Mutating a minibinder against a DUF6471 protein

Our target is a DUF6471 domain-containing protein from Alphaproteobacteria.

Target sequence: MAIVSDMVTIVTMEDAMSDLSKWEGQAKALLKSELKRRGVTYGQLVEKLETVGVSESEPNVRNKLSRGKFTAAFMMACLEAIDARELRL

Starting binder: SEEERERILRLYQIFIMLLARDFMEELAKAPEPEREEVFRRFRKLIRRAYKFVRRFWRRAEKR

Here is the predicted structure of the unmutated complex.
């Protein structure tokens, strides 16, 4: 998979601006589904985020997941934090 | 499994779409001297997302 060009990023961003609310909804649903499937509470998520260097409060995490208004970096950090233990070699 | 691979590809697509949103917002706000740093930061994030997805993809191949 050859990904990594400024050109690919630019084209993708134009597509995202055309249907952003749908993608935000899918991101929210995916993240909440993964937490539920793994049995991770929001309090546990806060603890896991600290292990990967991300400081959040439980109320902030709850608000972000309820609203679905979070950055890609936040989503990635959450998924890294919950998947790190299950994906170790 | 094929289901895991499709889930991983959808995850990557979602990552890319949100990154595009974040990037466009930051780029629109950045004064011209700061735009190169915005590009550098988001290039790192895209590389991080690729490595993350590749890690899941490798594990899905072993299953």

Every structure and every change in binding we discuss is computed rather than measured.

1. Our first mutant carries A20G and R55K, and we classify it as roughly neutral for predicted affinity. The binder's Ala20 only grazes target Ala16, as Arg55 does target Leu87, so their replacements give up little by losing touch. Binder Ala49 also leaves target Met76. The starting binder remains our working design.

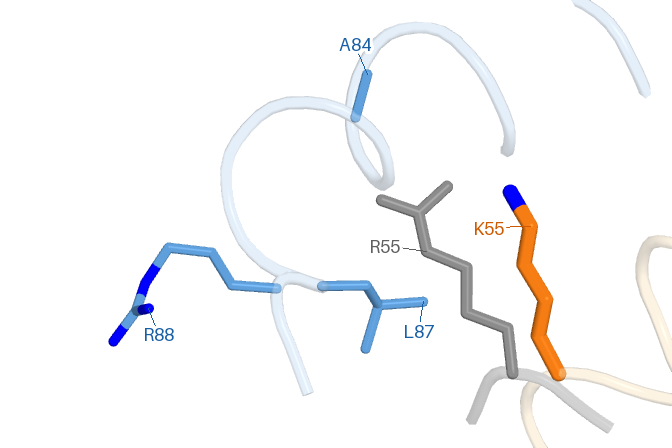
R55K near target Ala84, Leu87 and Arg88, with the old side chain in gray, the new one in orange and the target in blue. Only one of the repeated predictions is pictured each time, with dashes for its possible hydrogen bonds; the text follows the consensus of the predictions, so the two can differ.

2. The M17I, F56A variant gains predicted affinity. On the binder's first helix, Ile17 keeps methionine's contacts with target Ala16 and Trp23 but drops Thr12. On the second, Ala56 gives up phenylalanine's contacts with target Asp83 and Leu87, while binder Phe52 picks up target Met76. A stiffer hydrophobic side chain may suit Trp23, but we cannot divide the credit. Both mutations enter the working design.

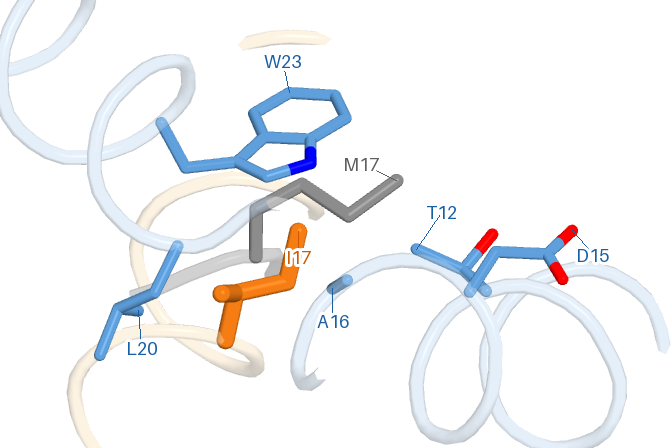
M17I beside target Thr12, Ala16 and Trp23.

3. With L18P and V53T, the binder is expected to bind far less strongly. Its Leu18 rests against target Ala27 and Ala72, whereas Val53 has no lasting target contact. The mutant yields no reliable bound structure. Proline in mid-helix, where it breaks backbone hydrogen bonding, is the natural suspect, though V53T may contribute.

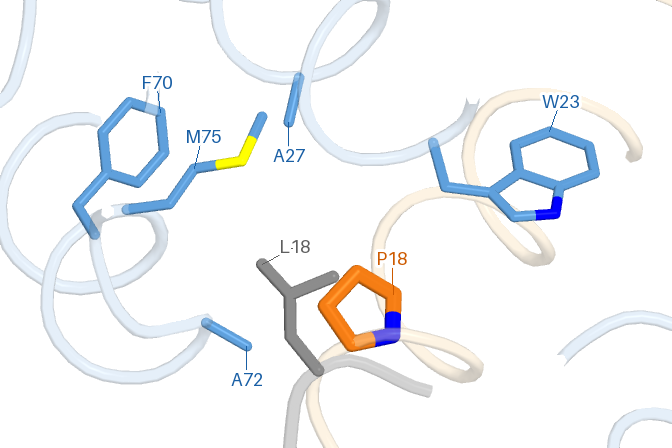
L18P among target Trp23, Ala27, Phe70 and Ala72.

4. If I46L is tested, we expect it to come out ahead of the working design. Neither side chain at this second-helix position holds on to the target. However, the binder's neighboring Leu45 now meets target Ala72 and Met76, while its Leu19 leaves Ala72. The benefit looks indirect, perhaps through how the binder's helices settle together. We carry I46L forward.

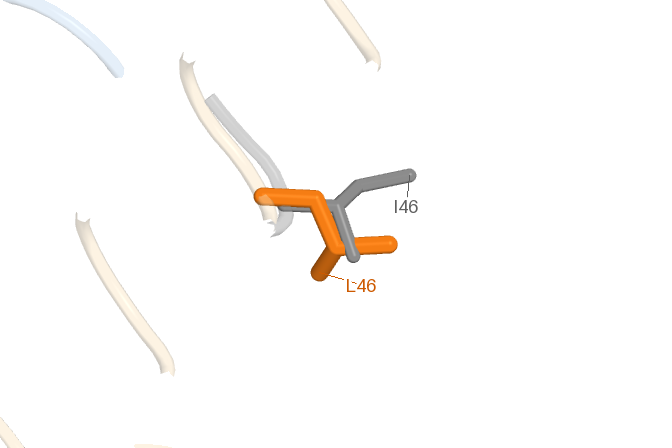
I46L, with no target residue near enough to draw.

5. For Q13P with R48A, predicted affinity sinks far below that of the working design. Binder Pro13 still touches target Trp23, as glutamine does, but probably strains the first helix. Binder Ala48 keeps target Met76 yet loses arginine's salt bridge to Glu80. Either mutation could account for the drop.

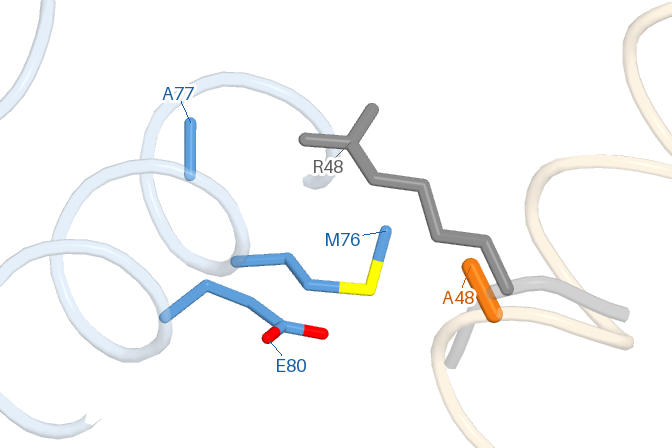
R48A facing target Met76, Ala77 and Glu80.

6. On our prediction, A20V makes little difference to binding. The binder's Ala20 now just brushes target Met13, and valine finds no lasting partner, while binder Met24 loses target Met17. This small gain in bulk apparently buys nothing, so we keep alanine.

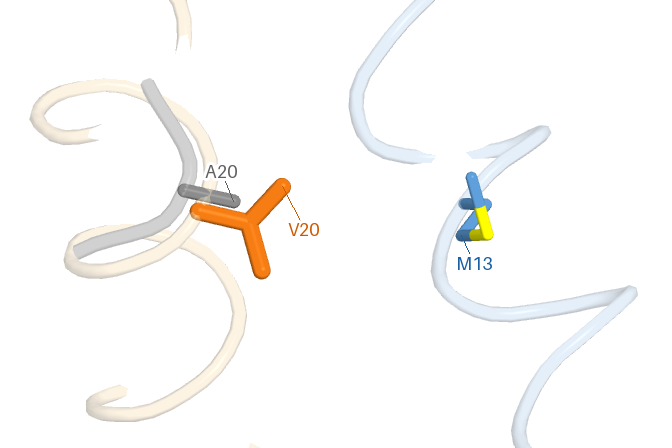
A20V near target Met13.

7. The next mutant combines R7N and F52R, and the prediction classes it as affinity-reducing. Binder Asn7 removes a positive charge from beside target Arg37, which in principle should help. But binder Phe52 lies across target Met76, Leu79, Glu80 and Asp83, and arginine retains only Glu80. Lost hydrophobic cover is the likelier cause, although the pair leaves that open.

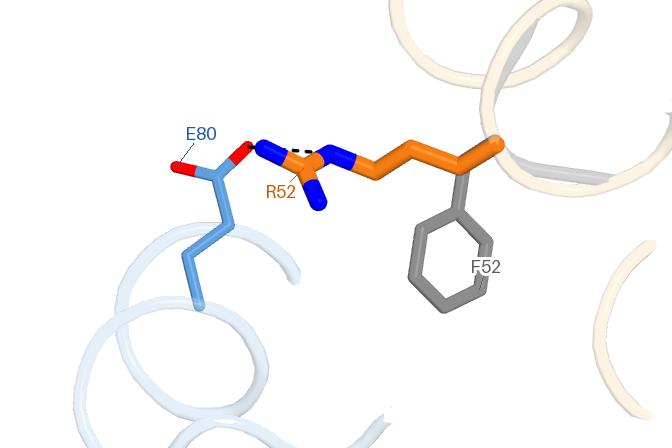
F52R near target Glu80, with the old binder laid onto the new pose.

8. The A20Y, F52I variant gains affinity in the prediction. Binder Tyr20 reaches target Met13 and Met17, whose flexible sulfur-containing side chains suit an aromatic ring. Binder Ile52 keeps target Met76 and Glu80 but releases Leu79 and Asp83, and binder Phe15 takes up Leu79. Binder Arg21 also gains target Met17. Either mutation may be responsible, and both join the working design.

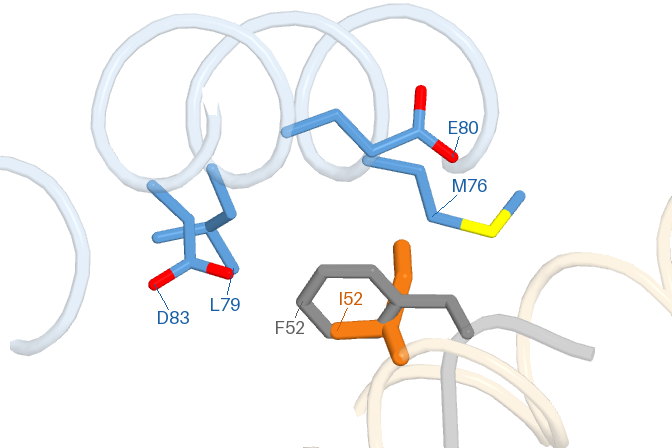
F52I against target Met76, Leu79, Glu80 and Asp83.

9. F15Y is predicted to bind far less strongly. The binder's Phe15 sits on a hydrophobic patch of target Met75, Met76 and Leu79. Tyrosine trades Leu79 for Ala72, the whole binder shifts, and its Leu45 and Arg48 both lose target Met76. Only a hydroxyl has been added, so we infer that this patch has no room or no polar partner for it.

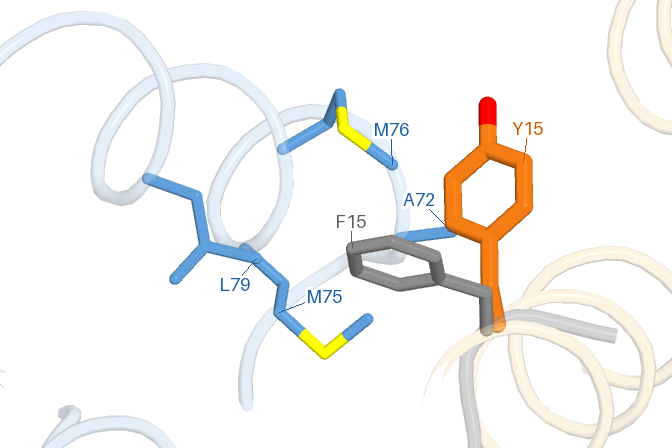
F15Y among target Ala72, Met75, Met76 and Leu79.

10. Put R63N to the test, and it should, by our prediction, come out about level with the working design. This is the binder's last residue, beyond the second helix, and neither side chain stays in contact with the target. We leave the arginine in place.

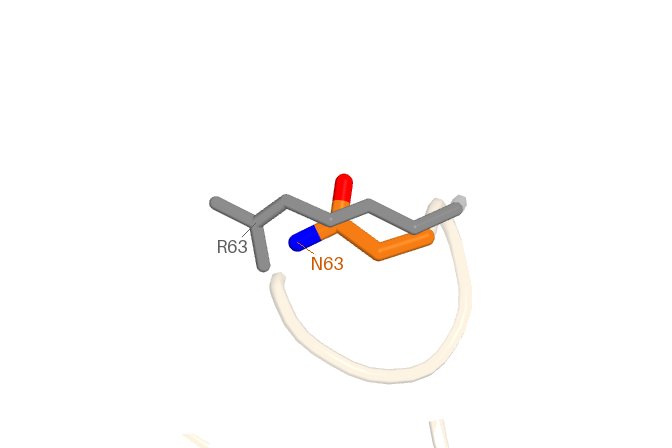
R63N, with no target residue within drawing range.

11. With L18H and A49E, expected affinity falls far below that of the working design. Binder Leu18 sits against target Ala72, and binder Ala49 just reaches target Met76. The mutant has no trustworthy pose from which to read new contacts. Each mutation brings a polar group toward a nonpolar surface, so either could be costly.

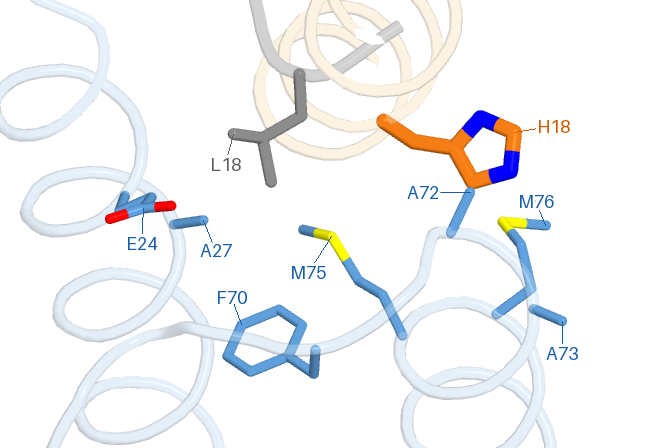
L18H surrounded by target Glu24, Ala27, Phe70, Ala72 and Met75.

12. On this prediction, D22E with A49T makes binding much weaker. The binder's Asp22 leans on target Thr71 and hydrogen-bonds to the backbone of Ala72, where a loop enters a helix. Glutamate keeps the charge but may overshoot that spot. Threonine at binder position 49 might also crowd target Met76. With no dependable structure, both ideas remain conjecture.

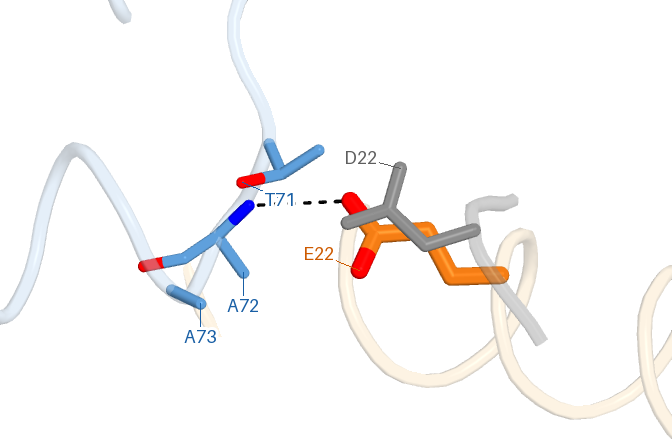
D22E beside target Thr71, Ala72 and Ala73.

13. We classify the R7L, D22N mutant as strongly affinity-reducing in the prediction. Binder position 7 is clear of the target before and after. Binder Asn22, however, loses both target Thr71 and the Ala72 hydrogen bond, and binder Arg55 loses a salt bridge to target Asp83. Together with the previous mutant, this suggests that aspartate's length and charge both matter, though neither mutant isolates position 22.

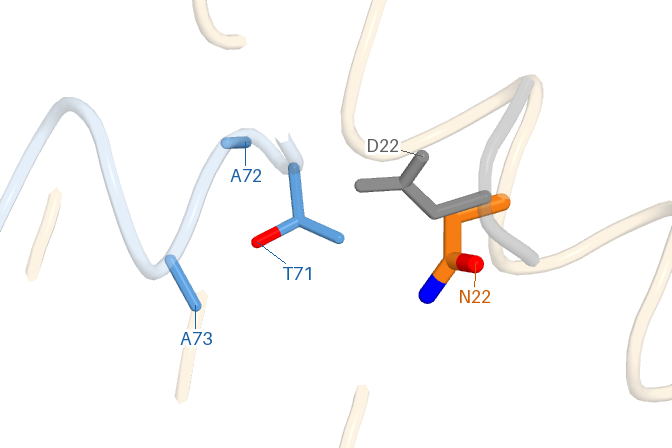
D22N next to target Thr71, Ala72 and Ala73.

14. The Y20V, L45E variant roughly keeps its predicted affinity. Binder Val20 still reaches target Met13 and Met17, so the ring seems dispensable here. Binder Glu45 only skims target Ala73 and Met76, where leucine sits firmly, and binder Arg21 loses target Met17. These contacts may be peripheral. The working design stays as it is.

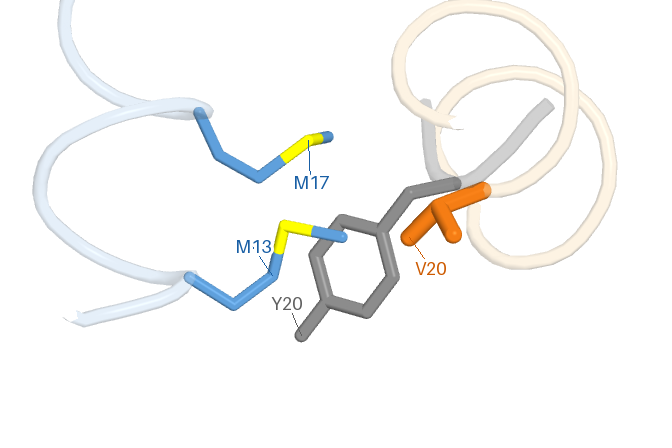
Y20V facing target Met13 and Met17.

15. L19I is expected to bind about as strongly as the working design. The binder's Leu19 rests on target Ala72, and isoleucine keeps that contact and adds Met76. Either hydrophobic shape seems to serve, and the added contact brings no clear gain, so leucine stays.

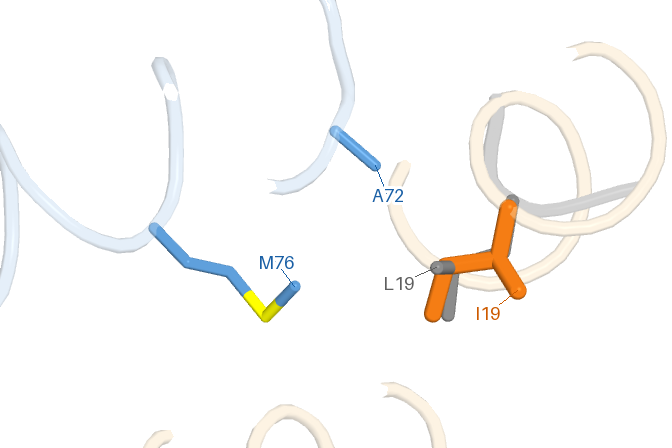
L19I beside target Ala72 and Met76.

16. If L11E and Q13I are tested together, they are predicted to finish far behind the working design. Binder Glu11 still meets target Leu30, but it places a negative charge on that hydrophobic residue and close to target Glu34. Binder Ile13 keeps only a faint version of glutamine's contact with target Trp23, and the salt bridge from binder Arg55 to target Asp83 disappears. Charge repulsion is plausible, but we cannot separate the mutations.

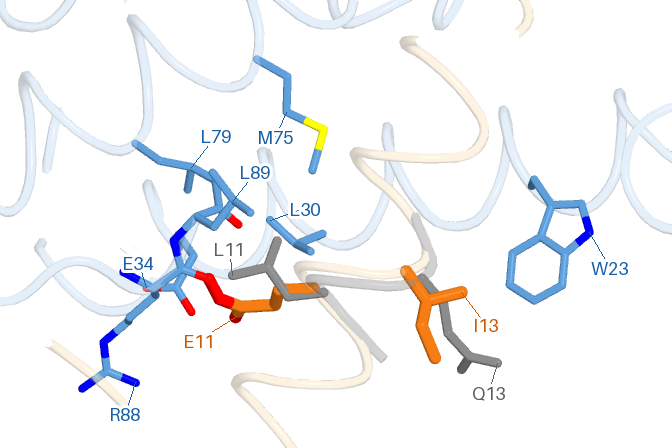
L11E and Q13I with target Trp23, Leu30, Glu34, Met75 and Leu79.

17. For F15L with Y20V, computed affinity stays about level with the working design. Binder Leu15 holds target Met75 and Met76 but lets go of Leu79, and binder Val20 keeps target Met17 without Met13. We do not adopt the pair. Compare F15Y, though: position 15 appears to accept a smaller nonpolar side chain much more readily than an added hydroxyl.

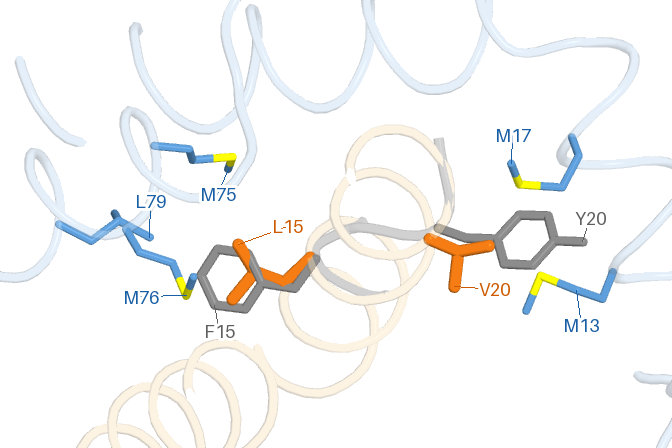
F15L and Y20V against target Met13, Met17, Met75, Met76 and Leu79.

18. On our prediction, L18R makes binding far weaker. Binder Leu18, which contacts target Ala72, gives way to a long, charged side chain, and no credible complex emerges. This time the mutation stands alone, so position 18 itself matters. As with proline and histidine, we infer that the replacement cannot supply leucine's compact, nonpolar fit.

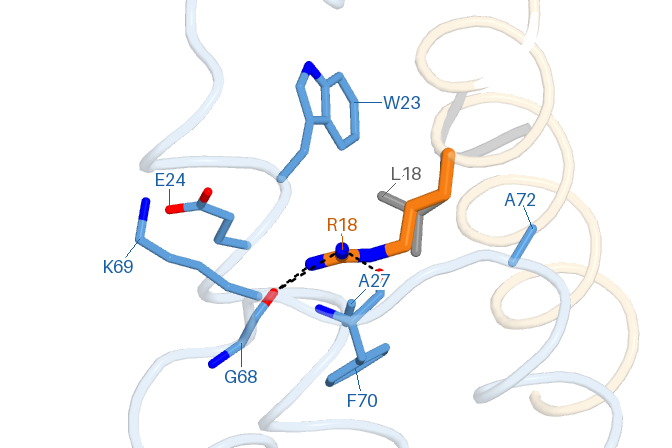
L18R among target Trp23, Glu24, Ala27, Phe70 and Ala72.

19. For the I14Y, R55L mutant, the predicted classification is strongly affinity-reducing. Binder Ile14 nestles among target Trp23, Gln26, Ala27 and Met75. Tyrosine swaps Met75 for Leu30, perhaps because it is too large to sit in the same way. Binder Leu55 also forfeits arginine's salt bridge to target Asp83, so the loss may come from either site.

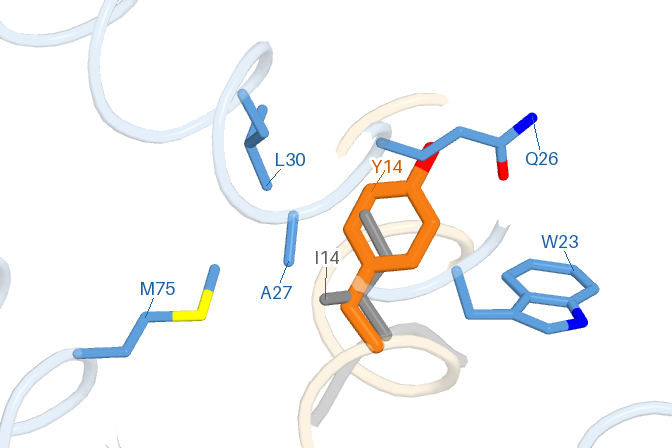
I14Y among target Trp23, Gln26, Ala27, Leu30 and Met75.

Our best design, then, is the eighth mutant, carrying M17I, A20Y, I46L, F52I and F56A. It is predicted to bind far better than the starting binder, and its interface is modelled with confidence.

Final binder: SEEERERILRLYQIFIILLYRDFMEELAKAPEPEREEVFRRFRKLLRRAYKIVRRAWRRAEKR

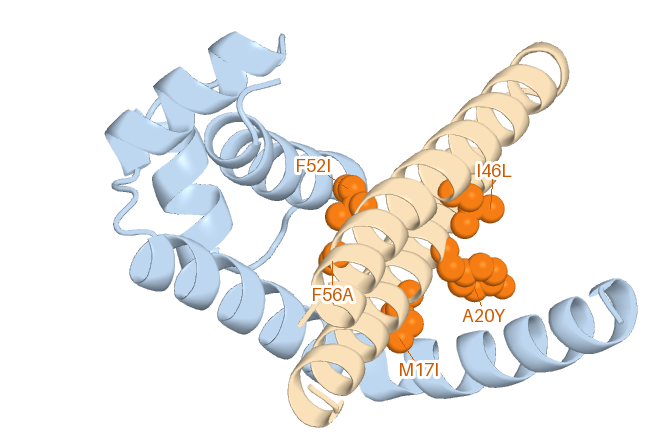
The whole final complex, with the target in pale blue, the binder in pale orange and the side chains changed from the start as orange spheres.

So what does this target want? The predictions favor a hydrophobic face on the binder's first helix: Leu11 on target Leu30, Ile14 and Ile17 around target Trp23, Phe15 on target Met75, Met76 and Leu79, and Leu18 on target Ala72. The evidence is cleanest at position 18, which favors leucine, and at 15, which seems to accept phenylalanine or leucine. There is more freedom at 19, with leucine or isoleucine, and at 20, with tyrosine or valine. On the second helix, the predictions favor a nonpolar residue at 52 over target Met76 and, indirectly, leucine at 46.

Around this core, the favored design uses polar anchors. Binder Asp22 bonds to the backbone of target Ala72, and binder Arg21 to target Glu24 and the backbone of Phe70. Binder Arg48 pairs with target Glu80, and binder Arg55 and Arg59 with target Asp83, though none of these anchors is tested alone.

The predictions argue against tyrosine at binder position 15 and arginine at 18. Less directly, because the mutations come in pairs, they discourage proline in the first helix, a negative charge at 11, a bulky ring at 14, arginine at 52 and even conservative replacements of Asp22.